A phenylalanine on a glycine-rich loop marks the site studied here, on a mono/diheme cytochrome c family protein from Pseudoxanthomonas. The binder is a 75-residue minibinder built from two helices. Every structure and outcome described here is computed, and none is measured.

Target sequence: MGASGQAADAVPFTAQQSAQGARVYAQHCAACHGQQLEGFSGPVLAGPAFYGREMGVPLHATFQYMAREMPVGRPGSLRREDYAALMALILEKNGYPAGDVALDYDTALHADAPLYFHRP

Starting binder sequence: SLEGELDRALFEINMRYFPLFKKLVRRLRRENPGLSEEEILKIARAEWPPNYKKLKEEMREAVEEYERKRRRRRR

This is the structural model for those sequences.
């Protein structure tokens, strides 16, 4: 079961990418989703209320929806790099480890890795 | 699992309210065609707290139900 790239951390993103995601999030998302992804008028984006602790949903499903439908006032309006950075932030806040390989937009559109909350 | 049931309930509550917010935004756009999207969203968020309160109450109730079931099962 220790096969490389098969654990919950099989999704590449970098800490730099997550930091960029935090800046984008503060500007475009936090008013609806909360400063700490805790929800308000938009859904919770981290923790068990997001996709639970056990199964989750494929990452591509969340990413495709976000890239097409968010931000609510201006759907699809952000740069591709910004959507990838936002996904990196969501991954980091749900306990996925950052690494040395950036999350690419096209990779995120097709990633089958489950997106769920990893809080030991 | 019992934890999985809780998580599913929380997820469903989390997702149920977002369409309501989107409906509110659409209504405000129709009623205020001269306002920017930022202004519309500020108004929508100002009207939202009663729904957020209901959402939090539903989540609290789901957690309480889980805790009752967990105590009965012991495992």
């Amino acid at each position: 079961m220790g096969a490389s790239g098969q654990a919950a951390d099989a999704v590449p993103f970098t800490a730099q990418q997550s930091a960029q995601g935090a800046r984008v999030y503060a500007q475009h998302c936090a008013a609806c989703h909360g400063q700490q992804l805790e929800g308000f008028s938009g859904p919770v984006l981290a923790g068990p209320a997001f996709y639970g602790r056990e199964m989750g949903v494929p990452l591509h499903a969340t990413f495709q929806y976000m890239a097409r439908e968010m931000p609510v006032g201006r759907p699809g309006s952000l740069r591709r790099e910004d959507y990838a950075a936002l996904m990196a932030l969501i991954l980091e806040k749900n306990g996925y480890p950052a690494g040395d390989v950036a999350l690419d937009y096209d990779t995120a559109l097709h990633a089958d890795a489950p997106l769920y909350f990893h809080r030991p | 699992s019992l934890e999985g049931e809780l998580d599913r309930a929380l997820f469903e509550i989390n997702m149920r309210y977002f369409p309501l917010f989107k409906k509110l935004v659409r209504r405000l756009r129709r009623e205020n065609p001269g306002l920017s999207e930022e202004e519309i969203l500020k108004i929508a968020r100002a009207e939202w707290p009663p729904n957020y309160k209901k959402l939090k109450e539903e989540m609290r109730e789901a957690v309480e139900e889980y805790e009752r079931k967990r105590r009965r099962r012991r495992r």

That phenylalanine is the target's F40. The binder's second helix lies against it, while the first runs past the target's S41 to V44 and on toward A49 and Y51. Each design mutates the binder and is compared with the incumbent, the best design so far.

## Design 1: F11K and F21S

On the first helix, F11 rests on the target's Y51 and F21 on its S41. What happens when lysine and serine replace these rings?

Prediction: The pair is predicted to be very harmful, and the starting design remains the incumbent. The binder has no reliable placement on the target. Lost nonpolar surface is a likely cause, though either mutation could be responsible.

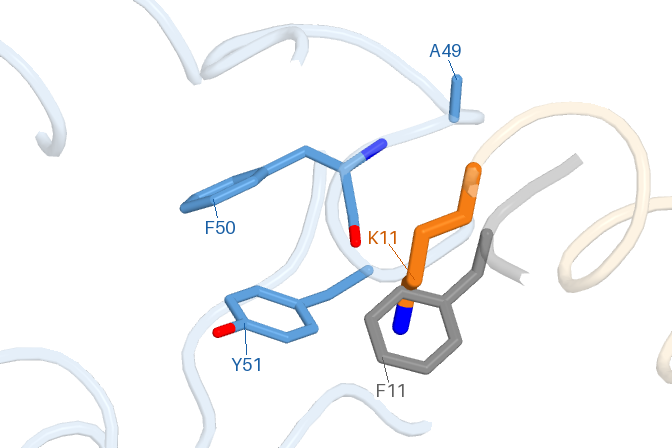
F11K, overlaid on the earlier design's pose near target A49, F50 and Y51, with the old side chain gray, the new one orange and target residues blue. The close-ups each come from a single predicted structure, whose polar contacts are dashed; the text goes by what most predictions agree on, which may be fewer bonds.

## Design 2: N14Q

The binder's N14, on the first helix, touches target P43 and V44 and hydrogen-bonds to the backbone of V44 and A49. What does a longer amide do here?

Prediction: Predicted affinity is much higher, and this design becomes the incumbent. Q14 keeps those backbone bonds and the packing on V44. The binder's D7 switches its salt bridge from target R53 to R119, which binder E3 also reaches. The extra methylene may let the helix settle more favorably while the amide stays bonded.

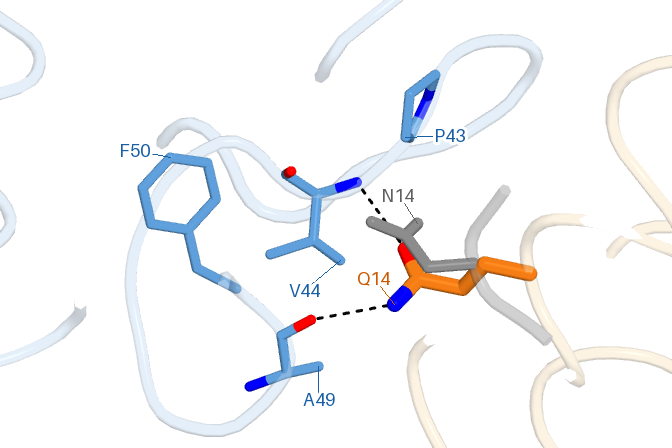
N14Q beside target P43, V44, A49 and F50.

## Design 3: F11L and F18M

The binder's F11 lies against target Y51 and M55, and its F18 covers target S41, G42 and P43. How do leucine and methionine compare?

Prediction: The design ranks far worse and is dropped. L11 only grazes target M55, M18 finds no lasting contact, and binder Q14 loses its backbone bonds. Hydrophobicity alone seems insufficient, and at least one position may need the broad face of a ring.

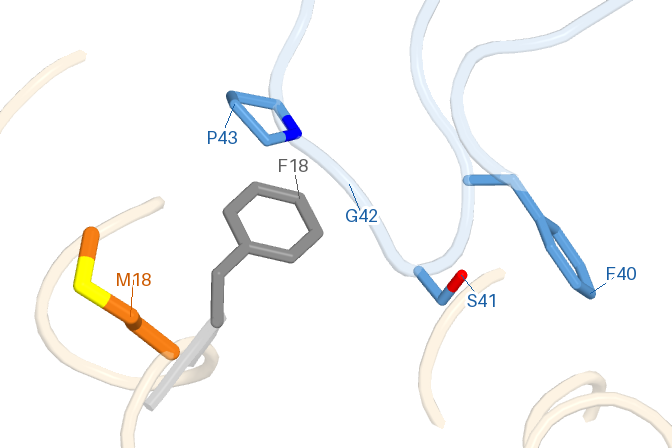
F18M beside target F40, S41, G42 and P43.

## Design 4: M59Q

M59, on the binder's second helix, only brushes target A49. Does a polar residue of similar length make a difference?

Prediction: M59Q is predicted to weaken binding greatly, so methionine stays. Q59 makes no stable target contact, and the binder's E3 and D7 move from target R119 to R53. So light a contact hardly explains the loss. Methionine may instead support the packing between the binder's helices.

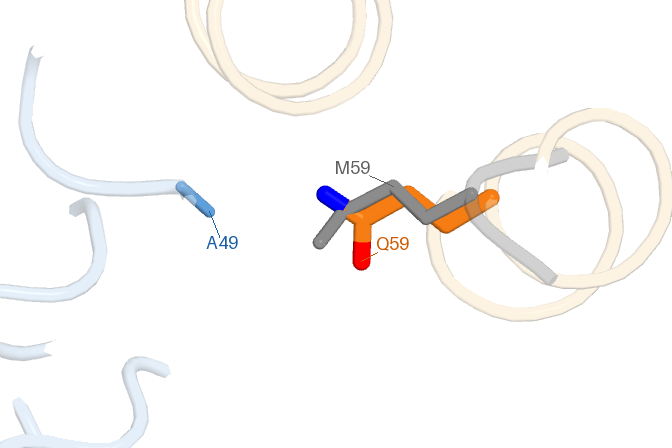
M59Q near target A49.

## Design 5: E37M and R45N

On the second helix, E37 touches target G73, and R45 stretches over target A31, C32 and F40. What follows when both charges are removed?

Prediction: This design ranks higher and takes over as the incumbent. M37 still contacts G73, while N45 keeps to F40 and adds a hydrogen bond to target S41. A short amide may suit this polar spot, and methionine avoids holding a charge against the target, but their contributions cannot be separated.

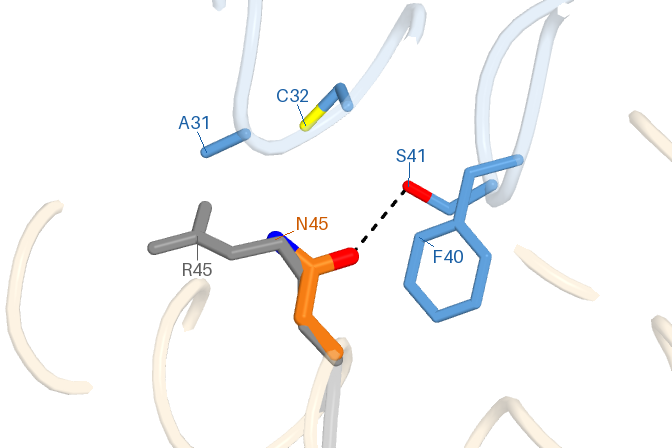
R45N beside target A31, C32, F40 and S41.

## Design 6: R75Q

R75, the binder's terminal residue, has no lasting target contact. Does its charge matter?

Prediction: The mutation is predicted to be harmless, but it brings no gain and is not kept. Q75 also stays clear of the target, which probably explains the indifference.

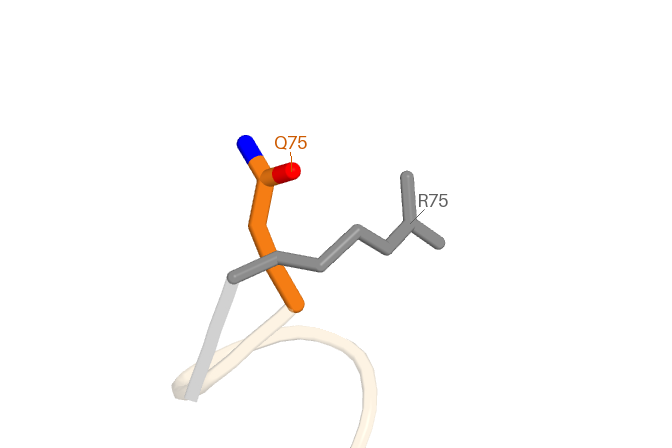
R75Q, with no target residue close enough to draw.

## Design 7: R74A

R74 ends the binder's second helix, likewise away from the target. What does trimming it to alanine do?

Prediction: Predicted affinity is essentially unchanged, and the incumbent stands. A74 makes no steady contact either, so this side chain appears to contribute little.

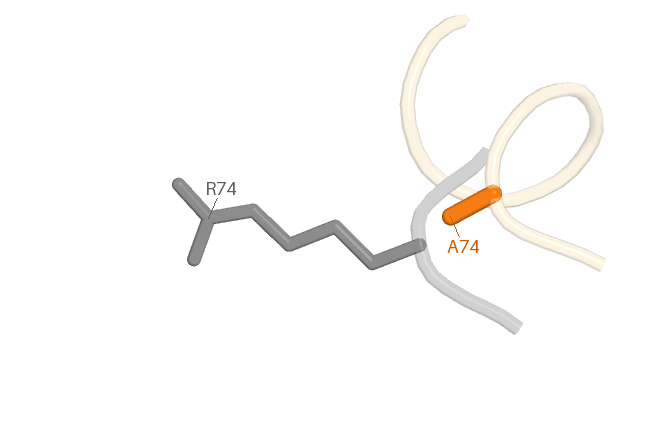
R74A, with no target residue within drawing range.

## Design 8: L10V and F21L

The binder's L10 packs against target A49, and its F21 against target S41. How do smaller hydrophobic residues fare?

Prediction: Together they are predicted to weaken binding sharply, and neither is kept. V10 and L21 touch the same partners, so the contacts alone do not explain the result. Smaller side chains may fill the space less well, and valine is also less suited to a helix.

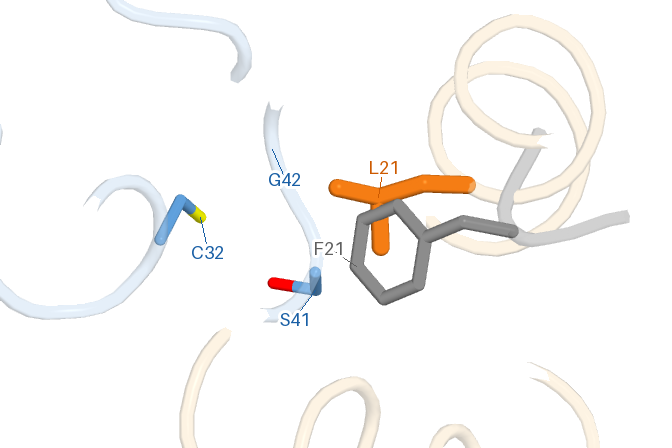
F21L beside target C32, S41 and G42.

## Design 9: Q14F and N45Q

The binder's Q14 bonds to the backbone of target V44 and A49, while its N45 touches target F40 and bonds to S41. What do a ring and a longer amide bring?

Prediction: The design ranks far lower and is discarded. No dependable pose emerges. Phenylalanine is bulky and its ring cannot reproduce the amide's hydrogen bonds, a plausible cause, although N45Q may contribute too.

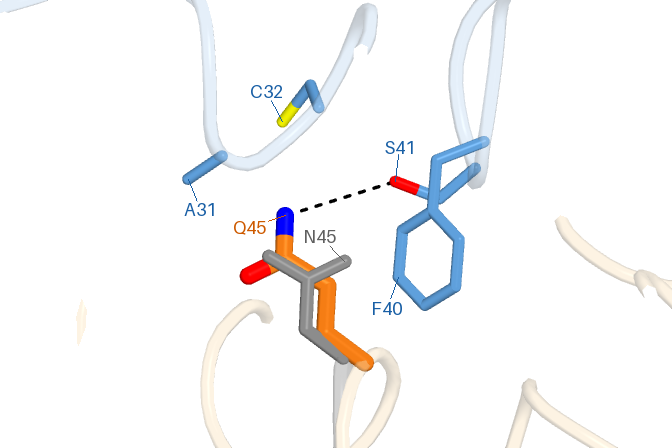
N45Q near target A31, C32, F40 and S41.

## Design 10: N45L and L55M

The binder's N45 meets target F40 and S41, and its L55, further along the second helix, skims F40. What is the effect of leucine at 45 and methionine at 55?

Prediction: Predicted affinity is much lower, leaving the incumbent in place. L45 reaches target A31, C32 and F40 but cannot bond to S41, and M55 still only skims F40. Binder D7 returns from target R119 to R53. The added packing may not repay the lost hydrogen bond, though L55M is not tested alone.

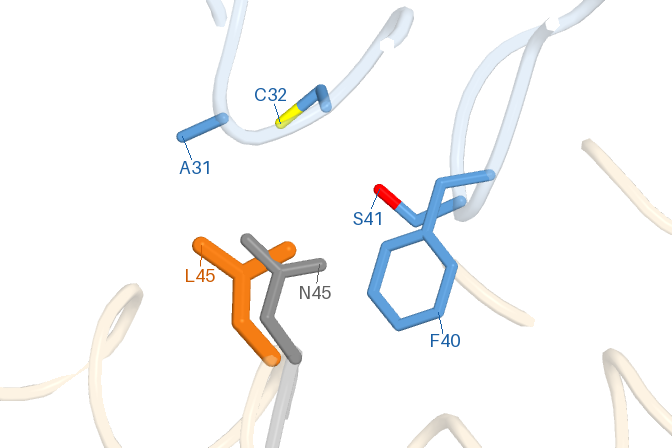
N45L beside target A31, C32, F40 and S41.

## Design 11: P19K and R72A

Neither P19, within the binder's first helix, nor R72, late in the second, holds a target contact. What happens with lysine and alanine there?

Prediction: The pair is predicted to be helpful, and this design is the new incumbent. Neither new residue engages the target, but binder D7 gains contact with target M55. Proline disrupts helical hydrogen bonding, so replacing it may steady the first helix. The benefit could also come from R72A.

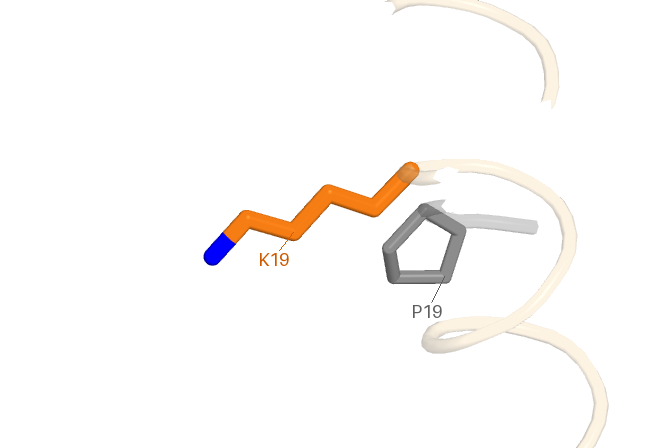
P19K, with no target residue near enough to show.

## Design 12: Q14E

The binder's Q14 packs on target V44 and bonds to the backbone of V44 and A49. How does an acid of almost the same shape behave?

Prediction: Q14E is predicted to be very harmful, so glutamine stays. E14 still touches V44, but the backbone bonds disappear, as does one from the backbone of binder S1 to target E54. Glutamate's side chain cannot donate a hydrogen bond and is costly to bury, which suggests this position needs a neutral donor.

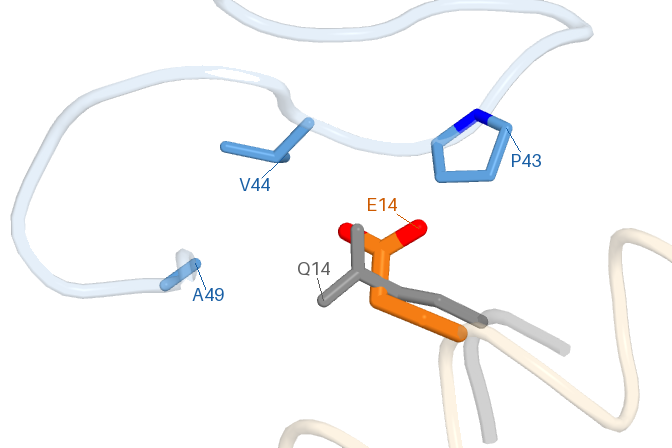
Q14E beside target P43, V44 and A49.

## Design 13: S1L and L41A

The binder's S1 hydrogen-bonds to target E54 through both side chain and backbone. Its L41, on the second helix, contacts target V72. What do leucine and alanine change?

Prediction: This design ranks worse and is set aside. L1 merely brushes E54, and A41 loses steady contact with the target. A polar link and a hydrophobic contact vanish together, so either could account for the decline.

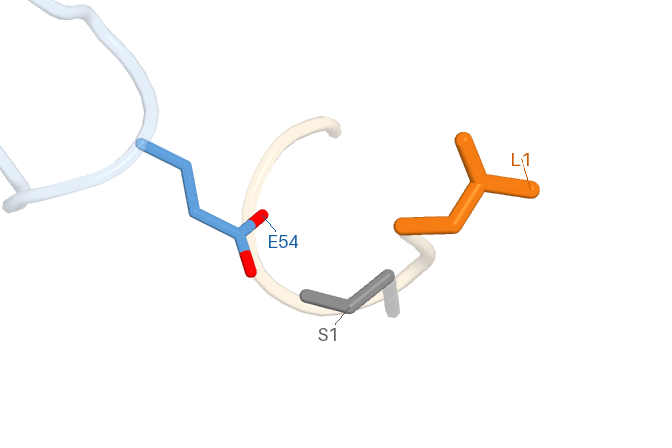
S1L beside target E54.

## Design 14: L10K and Y52W

The binder's L10 sits on target A49, and its Y52, on the second helix, lies over target G39 and F40. How do a charge and a larger ring fit?

Prediction: The mutations are predicted to weaken binding and are not carried forward. W52 keeps the tyrosine's partners, but K10 scarcely meets A49, and binder Q14 loses its bond to that residue. Lysine may be a poor cover for this nonpolar spot, though tryptophan cannot be cleared.

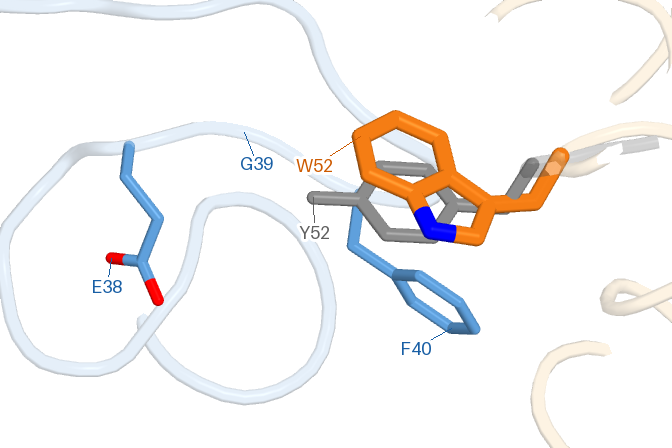
Y52W beside target E38, G39 and F40.

## Design 15: Q14V and K22R

The binder's Q14 bonds to the backbone of target V44 and A49, while its K22 lightly touches target Y65. What comes of valine and arginine?

Prediction: The design ranks lower, and the incumbent holds. V14 packs against target P43 and V44 without hydrogen bonds, and R22 has no steady partner. The binder also loses contacts from M15 to target P43 and from F18 to target M70. As with glutamate, the missing amide is a likely cause, although K22R may share the cost.

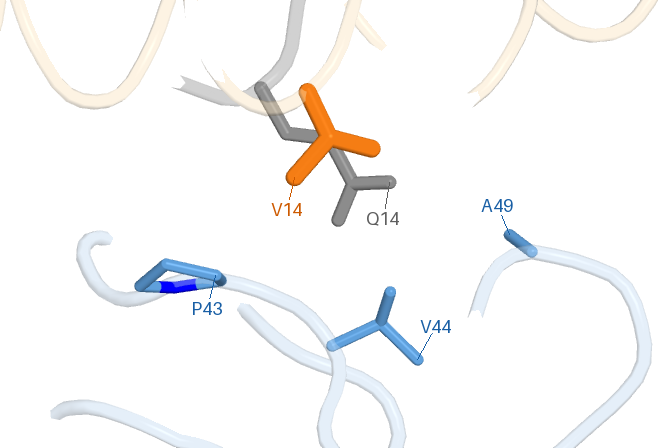
Q14V beside target P43, V44 and A49.

## Design 16: F11W and F21Y

The binder's F11 contacts target Y51 and M55, and its F21 now contacts target C32 and S41. What happens with different aromatic rings?

Prediction: The pair is predicted to be harmless, without enough benefit to displace the incumbent. W11 extends to target P43 and F50 as well, and Y21 keeps the same partners. Given the earlier nonaromatic replacements, having a ring may matter more than which ring it is.

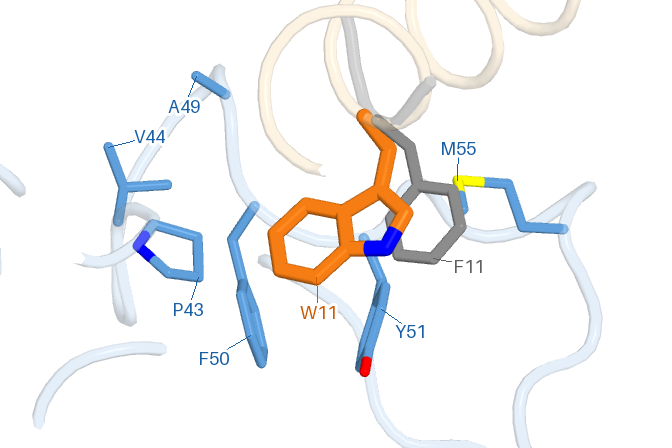
F11W among target P43, V44, A49, F50, Y51 and M55.

## Design 17: M37F and N45K

The binder's M37 touches target G73, and its N45 packs on target F40 and bonds to S41. How do phenylalanine and lysine perform?

Prediction: Predicted affinity is far lower, and both mutations are dropped. F37 reaches target V72 as well as G73, while K45 keeps F40 but loses the S41 bond. That loss also accompanies leucine at 45 and may be the common cause, though neither mutation is tested alone.

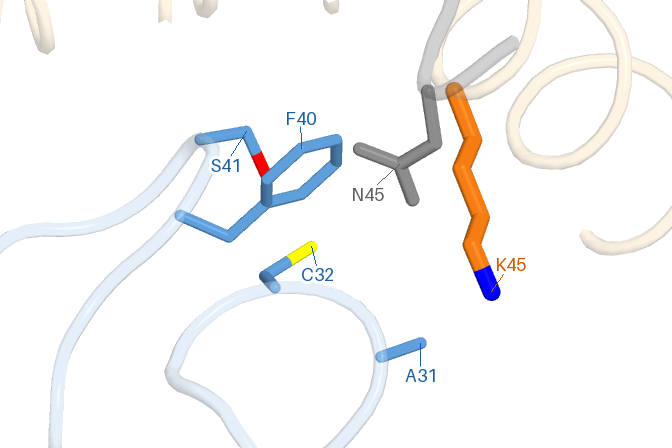
N45K beside target A31, C32, F40 and S41.

## What the target wants

The best design overall is design 11, which carries N14Q, P19K, E37M, R45N and R72A. It ranks far better than the start, and its interface is predicted with confidence.

Final binder sequence: SLEGELDRALFEIQMRYFKLFKKLVRRLRRENPGLSMEEILKIANAEWPPNYKKLKEEMREAVEEYERKRRARRR

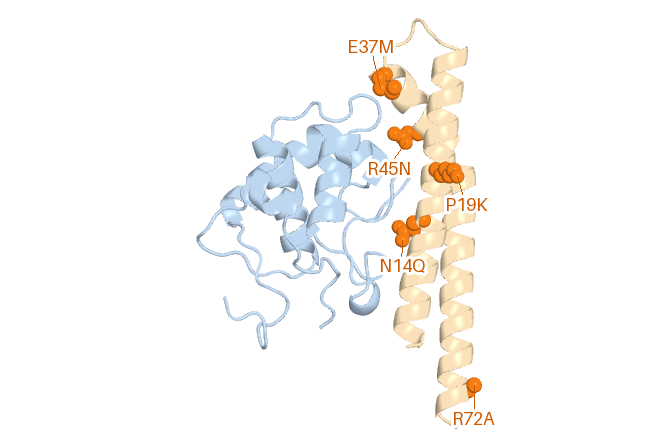
The final complex, with the target pale blue, the binder pale orange and side chains that differ from the start as orange spheres.

The predictions most clearly favor glutamine at binder position 14, a neutral amide that bonds to the backbone of target V44 and A49. Around it they favor leucine at 10 against target A49, and aromatic rings at 11, 18 and 21, covering target Y51 and M55, G42 and P43, and C32 and S41 respectively. The evidence for these neighbors comes from paired mutations.

On the second helix, the favored design has asparagine at 45 bonding to target S41, and nonpolar residues at 37 and 41 against target G73 and V72. The binder's W48, P49 and Y52 surround target F40, though the first two are never varied. Near the binder's N terminus, S1 bonds to target E54, and E3 and D7 pair with target R119.

The predictions argue against an acid or a nonpolar residue at binder position 14, against shrinking the first helix's hydrophobic side chains, and against giving up the hydrogen bond at 45. Away from the main contacts, they favor keeping methionine at 59 and possibly avoiding proline within the first helix, while positions 74 and 75 appear to matter little.